Interviewer: The target is a TfoX N-terminal domain-containing protein from Actinomycetes: MAYDEDLAGRVRESLGGVPDVTEKRMFGGLAFLVGGAMAVAVSGSGGLMVRCAPAVADQLVERDGVARMVMQGRELAGWVLVDPAVLHDEPGMDEYVAAGLAAARAA

The starting nanobody, numbered sequentially along its chain, is: EVQLVESGGGLVQPGRSLTLSCAASGFSISGAEVGWYRQAPGKQRELVAAIDFGGTNYADSVKGRFTISRDNAKNSIYLQMNSLRPEDTALYYCAALDLNRFEEYWGQGTQVTVSS

Modelled complex:
Amino acid sequence: MAYDEDLAGRVRESLGGVPDVTEKRMFGGLAFLVGGAMAVAVSGSGGLMVRCAPAVADQLVERDGVARMVMQGRELAGWVLVDPAVLHDEPGMDEYVAAGLAAARAA
Amino acid sequence: EVQLVESGGGLVQPGRSLTLSCAASGFSISGAEVGWYRQAPGKQRELVAAIDFGGTNYADSVKGRFTISRDNAKNSIYLQMNSLRPEDTALYYCAALDLNRFEEYWGQGTQVTVSS
Repeated sequence: MAYDEDLAGRVRESLGGVPDVTEKRMFGGLAFLVGGAMAVAVSGSGGLMVRCAPAVADQLVERDGVARMVMQGRELAGWVLVDPAVLHDEPGMDEYVAAGLAAARAA
Repeated sequence: EVQLVESGGGLVQPGRSLTLSCAASGFSISGAEVGWYRQAPGKQRELVAAIDFGGTNYADSVKGRFTISRDNAKNSIYLQMNSLRPEDTALYYCAALDLNRFEEYWGQGTQVTVSS
């Protein structure tokens, strides 16, 4: 397994009761889709990828442990990466999962 | 229309090198996870190498011999294959996963044959 299974379990629990959730393997992670659109993913390199609009991303990245997604030196708009260290309580986890869910439904 | 077109396959002797290329069109690879798969006769398709947001991943059987890379400006993906072995004989596929649409794209494959 190339992703944190404990983190994946916590995400799955946070999405409990949400209809139309599916899970799909990424190359090195596990994506959680709502209605066919990716809402959040557990990255193979660690952390929680969260879909969000650019304006929401601007707000979220001011928090400790939240950064813009970067691929090969370029920022990837529409996503943030949340360090597992700041996901130690459930209200924090639930907030980020809810943000990803809202962005996926708007997509 | 989205296309991935592989090239660079061929027949080589054990111990030699090949570079596979994959030209993407119809979408930008900069927003995608990319990778190379292979399928030998009678076997399941297997992941060889991938680039995701956290870095690169390789199958154990190719670590230290193969290197995946990408050139976002050329919209192209590469697989450098060194120290080739007969066991590397397979049809090699380029693949991309567009995260925003969550769509997988596949090339048609390029044959690599490693034989004496």

Designer: None of these binders has been made or tested; their structures and binding effects are all predictions.

Interviewer: Following G31F and G35D, how does the binder compare with the start?

Designer: It is predicted to bind worse. The glycines lie at the edge of target L76 and F27, respectively. The variant cannot be placed reliably, so neither substitution can be singled out.

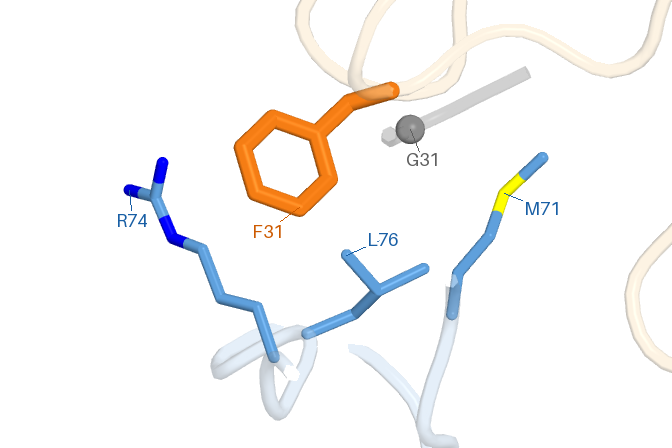
Binder G31F near target M71, R74 and L76, with the old side chain gray, the new one orange and target residues blue. Here and below, any dashes link polar atoms that lie close in one sampled model; the discussion ignores those that don't recur across predictions.

Interviewer: Is the S30Y variant worse at binding than the parent, our best design so far?

Designer: No, they are modelled as comparable. In CDR1, serine grazes target M71, while tyrosine rests against target R74 without evident benefit. The parent stays.

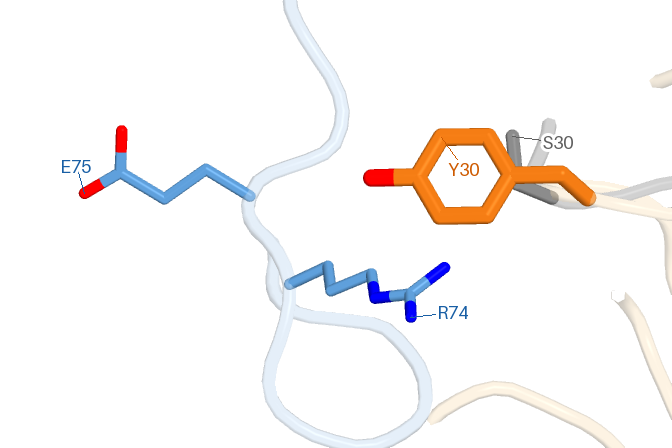
Binder S30Y near target R74 and E75.

Interviewer: Do G54A and L99N impair binding?

Designer: No, predicted binding improves, and both carry forward. In CDR2, alanine settles against target S45 and L81, where glycine only brushes S45. In CDR3, position 99 trades target M49 for M38 and W79. Binder D52, G55 and N100 gain hydrogen bonds to target S43, S45 and R51, respectively. Either substitution could be responsible.

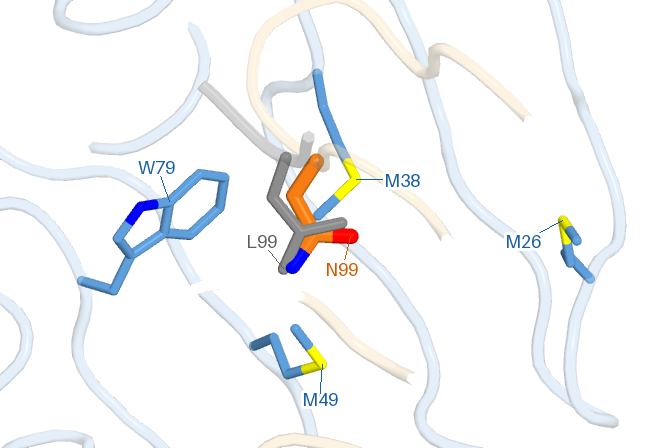
Binder L99N near target M26, M38, M49 and W79.

Interviewer: What happens to binding with N99V?

Designer: It is expected to rise, making this the parent. Both side chains meet target M38 and W79, but those nonpolar neighbours probably suit valine better than an amide. Binder N100 also exchanges a hydrogen bond to target R51 for one to W79.

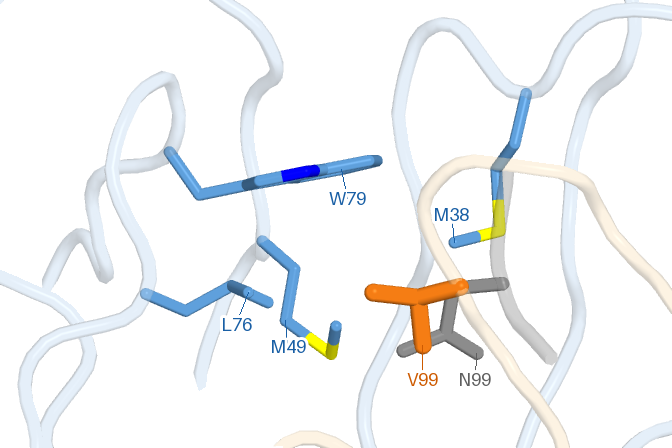
Binder N99V near target M38, M49, L76 and W79.

Interviewer: Tell me whether G55L gains or loses affinity.

Designer: It loses a great deal of predicted affinity. The glycine backbone hydrogen-bonds to target S45, whereas the leucine variant has no dependable placement. This part of CDR2 may need glycine's small size or flexibility.

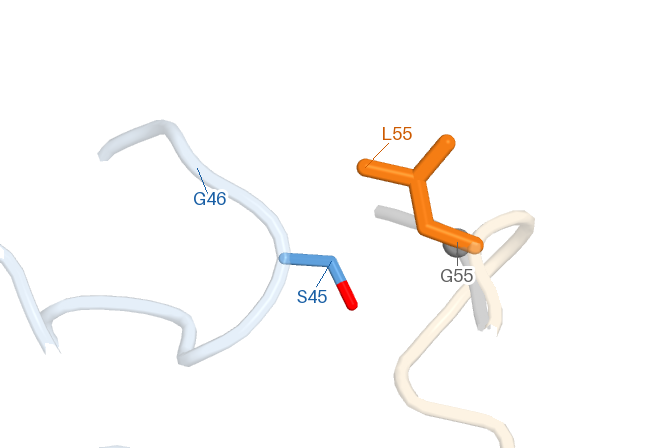
Binder G55L, laid onto the parent's pose, near target S45 and G46.

Interviewer: Following L97D, how does the binder compare with the parent?

Designer: It is computed to bind far worse. Either CDR3 residue lies against target M26 and F27, but burying a charge there probably costs aspartate its water without supplying a polar partner.

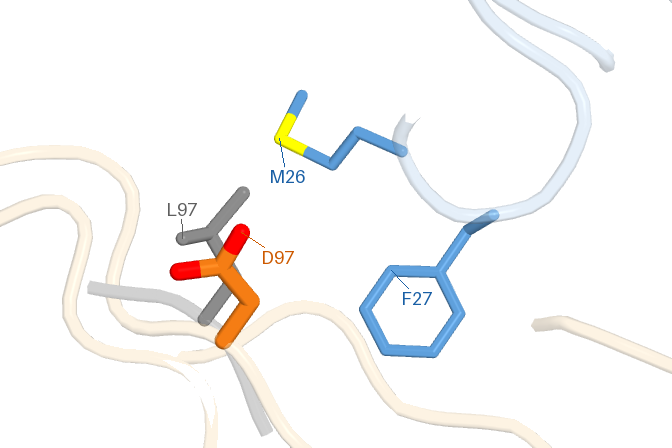
Binder L97D near target M26 and F27.

Interviewer: Is the variant with G35M and A95L a worse binder?

Designer: Yes, far worse in the prediction. Binder G35 skims target F27 and framework A95 sits against it. Larger residues may crowd the ring out, though there is no trustworthy pose to confirm that.

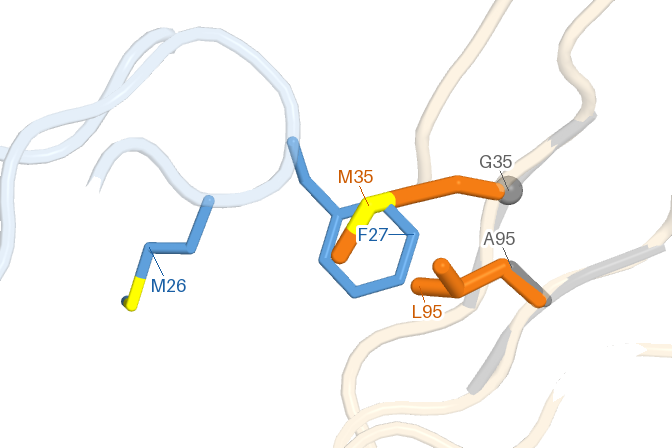
Binder A95L and G35M, laid onto the parent's pose, near target M26 and F27.

Interviewer: Does T56S impair binding?

Designer: No, modelled binding is intact. Both CDR2 residues only brush target S45, so threonine's methyl group seems dispensable. The parent keeps T56.

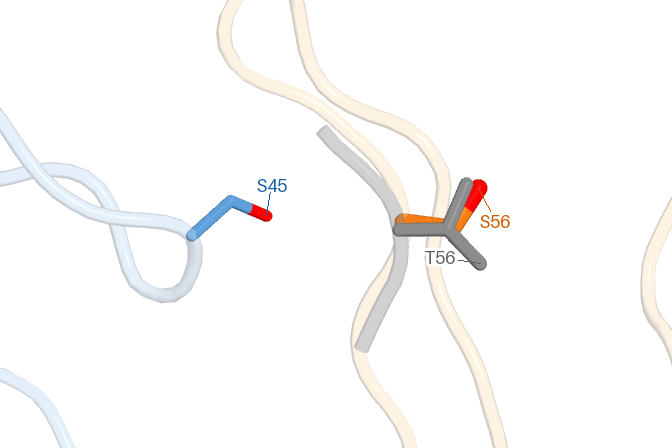
Binder T56S near target S45.

Interviewer: What happens with G31Y and F102W?

Designer: Predicted binding falls sharply. Tyrosine turns glancing contacts into a hydrogen bond to target R74 and packing against L76. In CDR3, tryptophan keeps target A31, L33 and M38 but swaps K24 for M49. Binder N100 loses its hydrogen bonds to target R51 and W79, so added bulk may disturb the loop, though either substitution could be at fault.

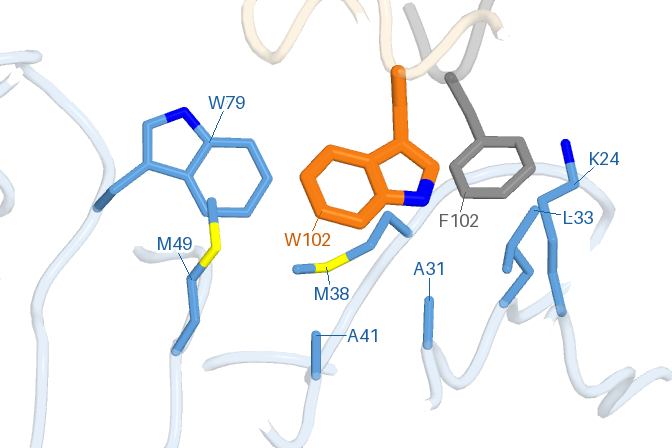
Binder F102W near target K24, A31, L33, M38 and M49.

Interviewer: Tell me whether T56N with E104L gains or loses affinity.

Designer: It is predicted to lose affinity. Position 56 still grazes target S45, while CDR3 position 104 goes from skimming target R25 to resting on F27. These contacts don't explain the loss.

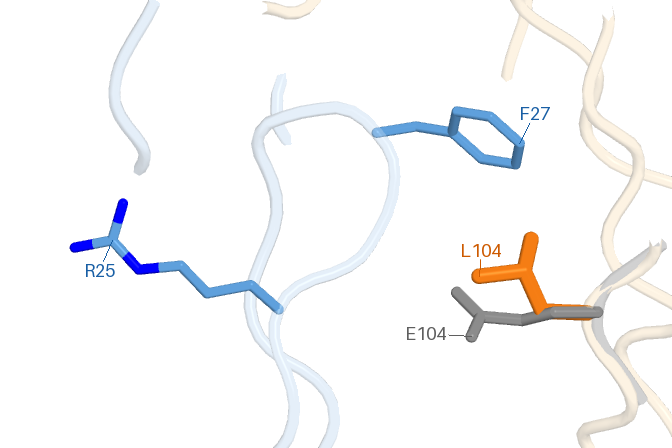
Binder E104L near target R25 and F27.

Interviewer: Following A32M, how does the binder compare?

Designer: It is modelled to bind better and becomes the parent. Both CDR1 residues make only marginal contact with target M71. Binder F53 newly reaches target V70, so the benefit may be indirect, through the positioning of CDR2.

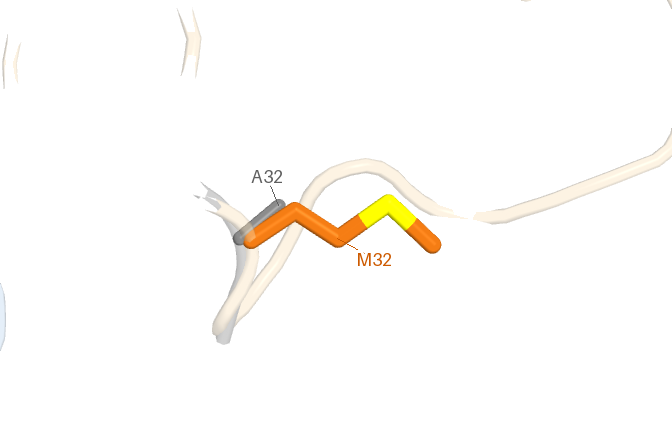
Binder A32M, with no target residue close enough to draw.

Interviewer: Is F102R worse at binding than the parent?

Designer: No, the predictions are comparable, and F102 stays. Phenylalanine covers target K24, A31, L33 and M38, while arginine merely grazes target G36. That packing apparently matters less than its extent suggests.

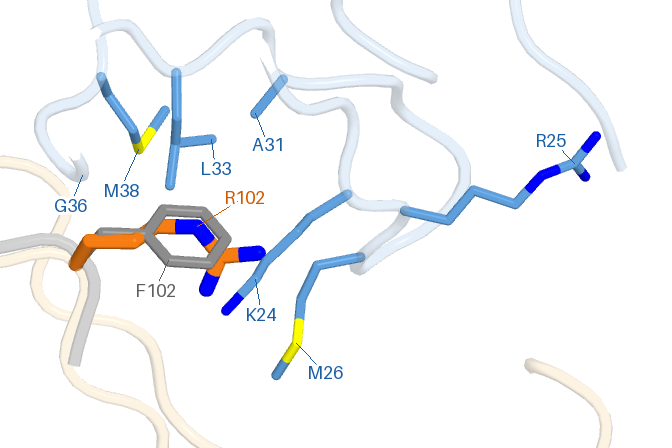
Binder F102R near target K24, A31, L33, G36 and M38.

Interviewer: Does E104L alone impair binding?

Designer: No, computed binding holds, and the parent stays. Glutamate has no lasting contact here, while leucine meets target M26. This hints that T56N contributes to the earlier pair's loss, although the parent differs.

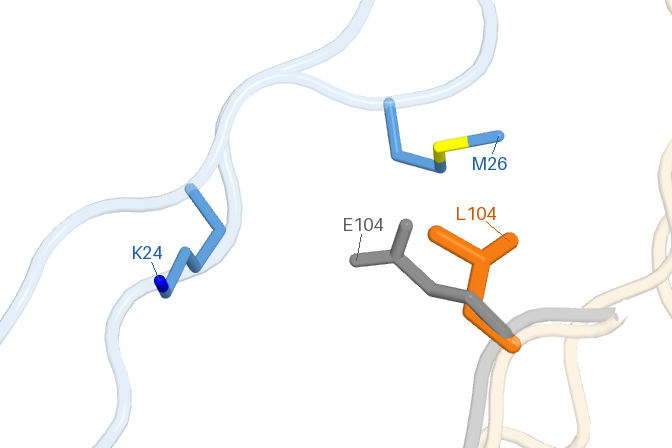
Binder E104L near target K24 and M26.

Interviewer: What happens to binding with G55R?

Designer: It is expected to drop steeply. Arginine leans against target S45 in place of glycine's backbone hydrogen bond. The binder shifts, and its S30 and D52 lose hydrogen bonds to target R74 and S43. As with leucine, a large side chain seems not to fit.

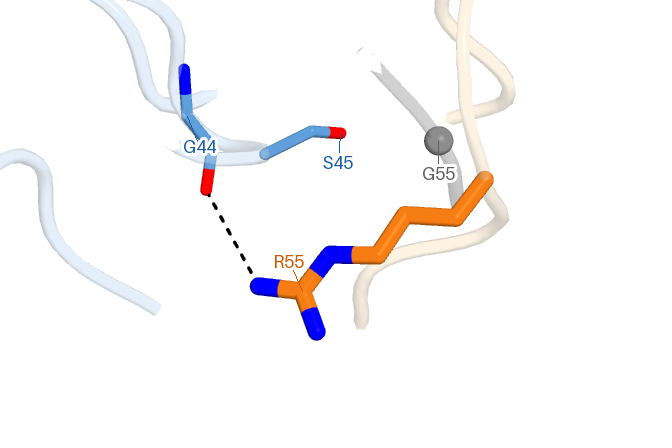
Binder G55R near target G44 and S45.

Interviewer: Tell me whether G35H with G55K gains or loses affinity.

Designer: It loses heavily in the prediction. The parent's glycines border target F27 and hydrogen-bond to target S45, respectively, while the variant has no reliable pose. Crowding at either site is plausible.

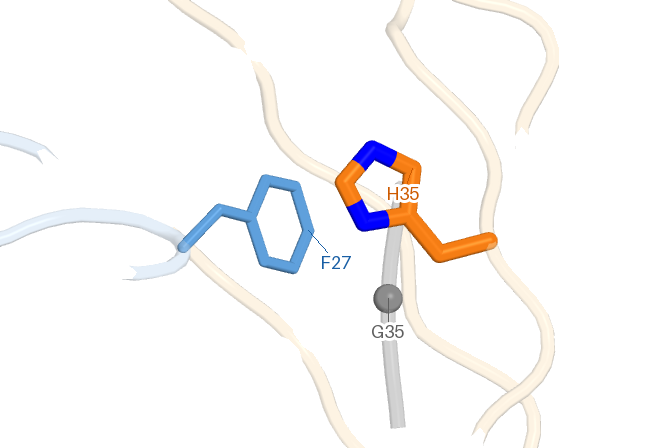
Binder G35H near target F27.

Interviewer: Following R101K, how does the binder compare?

Designer: It is predicted to bind comparably, so R101 stays. Neither CDR3 side chain steadily engages the target, and the positive charge is preserved.

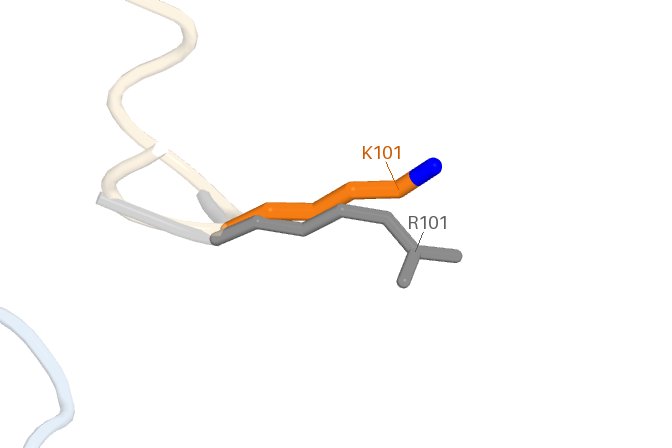
Binder R101K, with no target residue close enough to draw.

Interviewer: Is the G35E variant worse at binding?

Designer: Yes, it is modelled as far worse. Glutamate presses against target F27, which glycine only skims. Binder E33 loses its contact with F27, and binder Y37 its hydrogen bond to that residue's backbone. Glycine probably leaves room for the ring, consistent with every variant that replaces it.

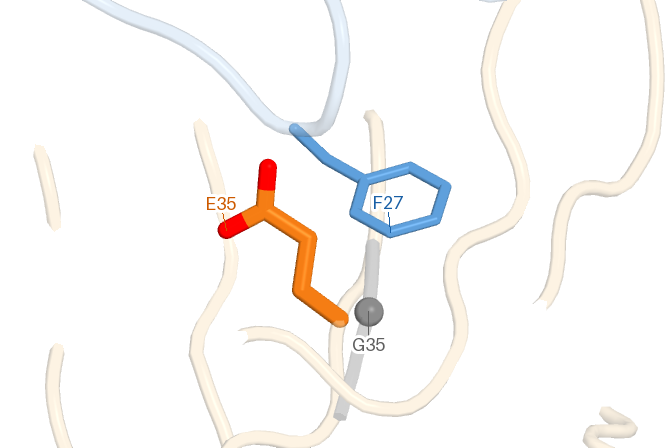
Binder G35E near target F27.

Interviewer: Do A54G and V99L, which restore the starting residues there, impair binding?

Designer: Yes, predicted binding is impaired. Leucine keeps target M38 and W79 and adds M49 and L76, but glycine hardly reaches target S45 and L81, where alanine fits closely. Binder G55 also loses its hydrogen bond to S45. A looser CDR2 may outweigh the added contacts, though neither substitution is isolated.

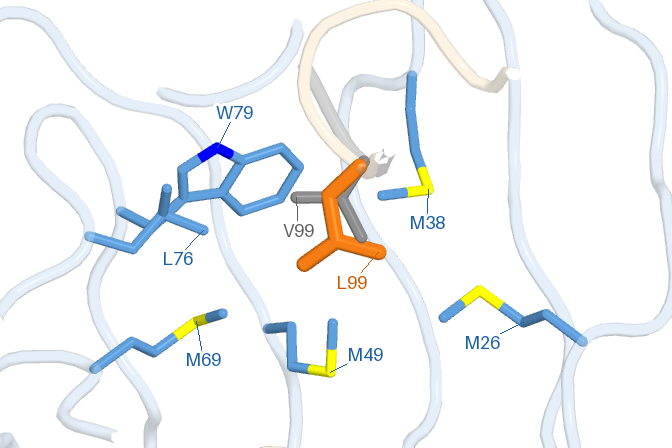
Binder V99L near target M38, M49, L76 and W79.

Interviewer: What happens to binding with E33I?

Designer: It is expected to rise, and the substitution is kept. In CDR1, isoleucine retains glutamate's contact with target F27 and adds target M49. Replacing a charge with hydrocarbon probably suits this oily patch. The backbone of binder T56 also gains a hydrogen bond to target S45.

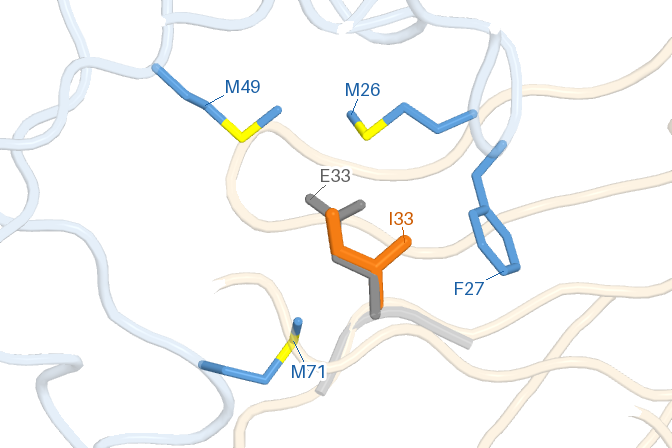
Binder E33I near target M26, F27, M49 and M71.

Interviewer: Which design is best overall?

Designer: The one carrying A32M, E33I, G54A and L99V relative to the start. It is predicted to bind far better than the start, with a confidently modelled interface: EVQLVESGGGLVQPGRSLTLSCAASGFSISGMIVGWYRQAPGKQRELVAAIDFAGTNYADSVKGRFTISRDNAKNSIYLQMNSLRPEDTALYYCAALDVNRFEEYWGQGTQVTVSS

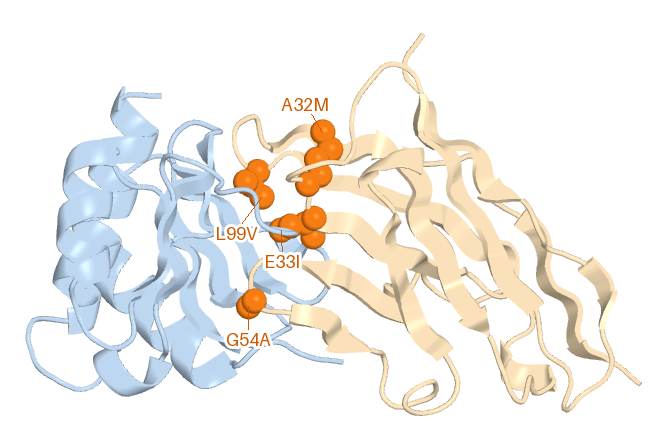
The whole final complex, with the target pale blue, the binder pale orange and side chains that differ from the start as orange spheres.

Interviewer: What does this target want from a binder?

Designer: The predictions favor a roomy, nonpolar pocket for target F27, lined by binder I33, Y37, L47, A50, A95 and L97, with Y37 also hydrogen-bonding to the F27 backbone. Binder G35 appears to keep that pocket open.

In CDR2, they favor hydrogen bonds from D52 to target S43 and S45, and from N57 and the backbones of G55 and T56 to S45. Small, nonpolar A54 fits against target S45 and L81. Aromatic F53 covers target M69, V70, M71 and L76, perhaps helped by binder M32.

In CDR3, they prefer valine to asparagine at 99, against target M38 and W79, with binder N100 hydrogen-bonding to target R51 and W79. Binder positions 30, 56, 101, 102 and 104 each tolerate a single substitution without gain. Above all, the predictions argue against a negative charge at binder position 97 and against larger side chains in place of binder G35 or G55.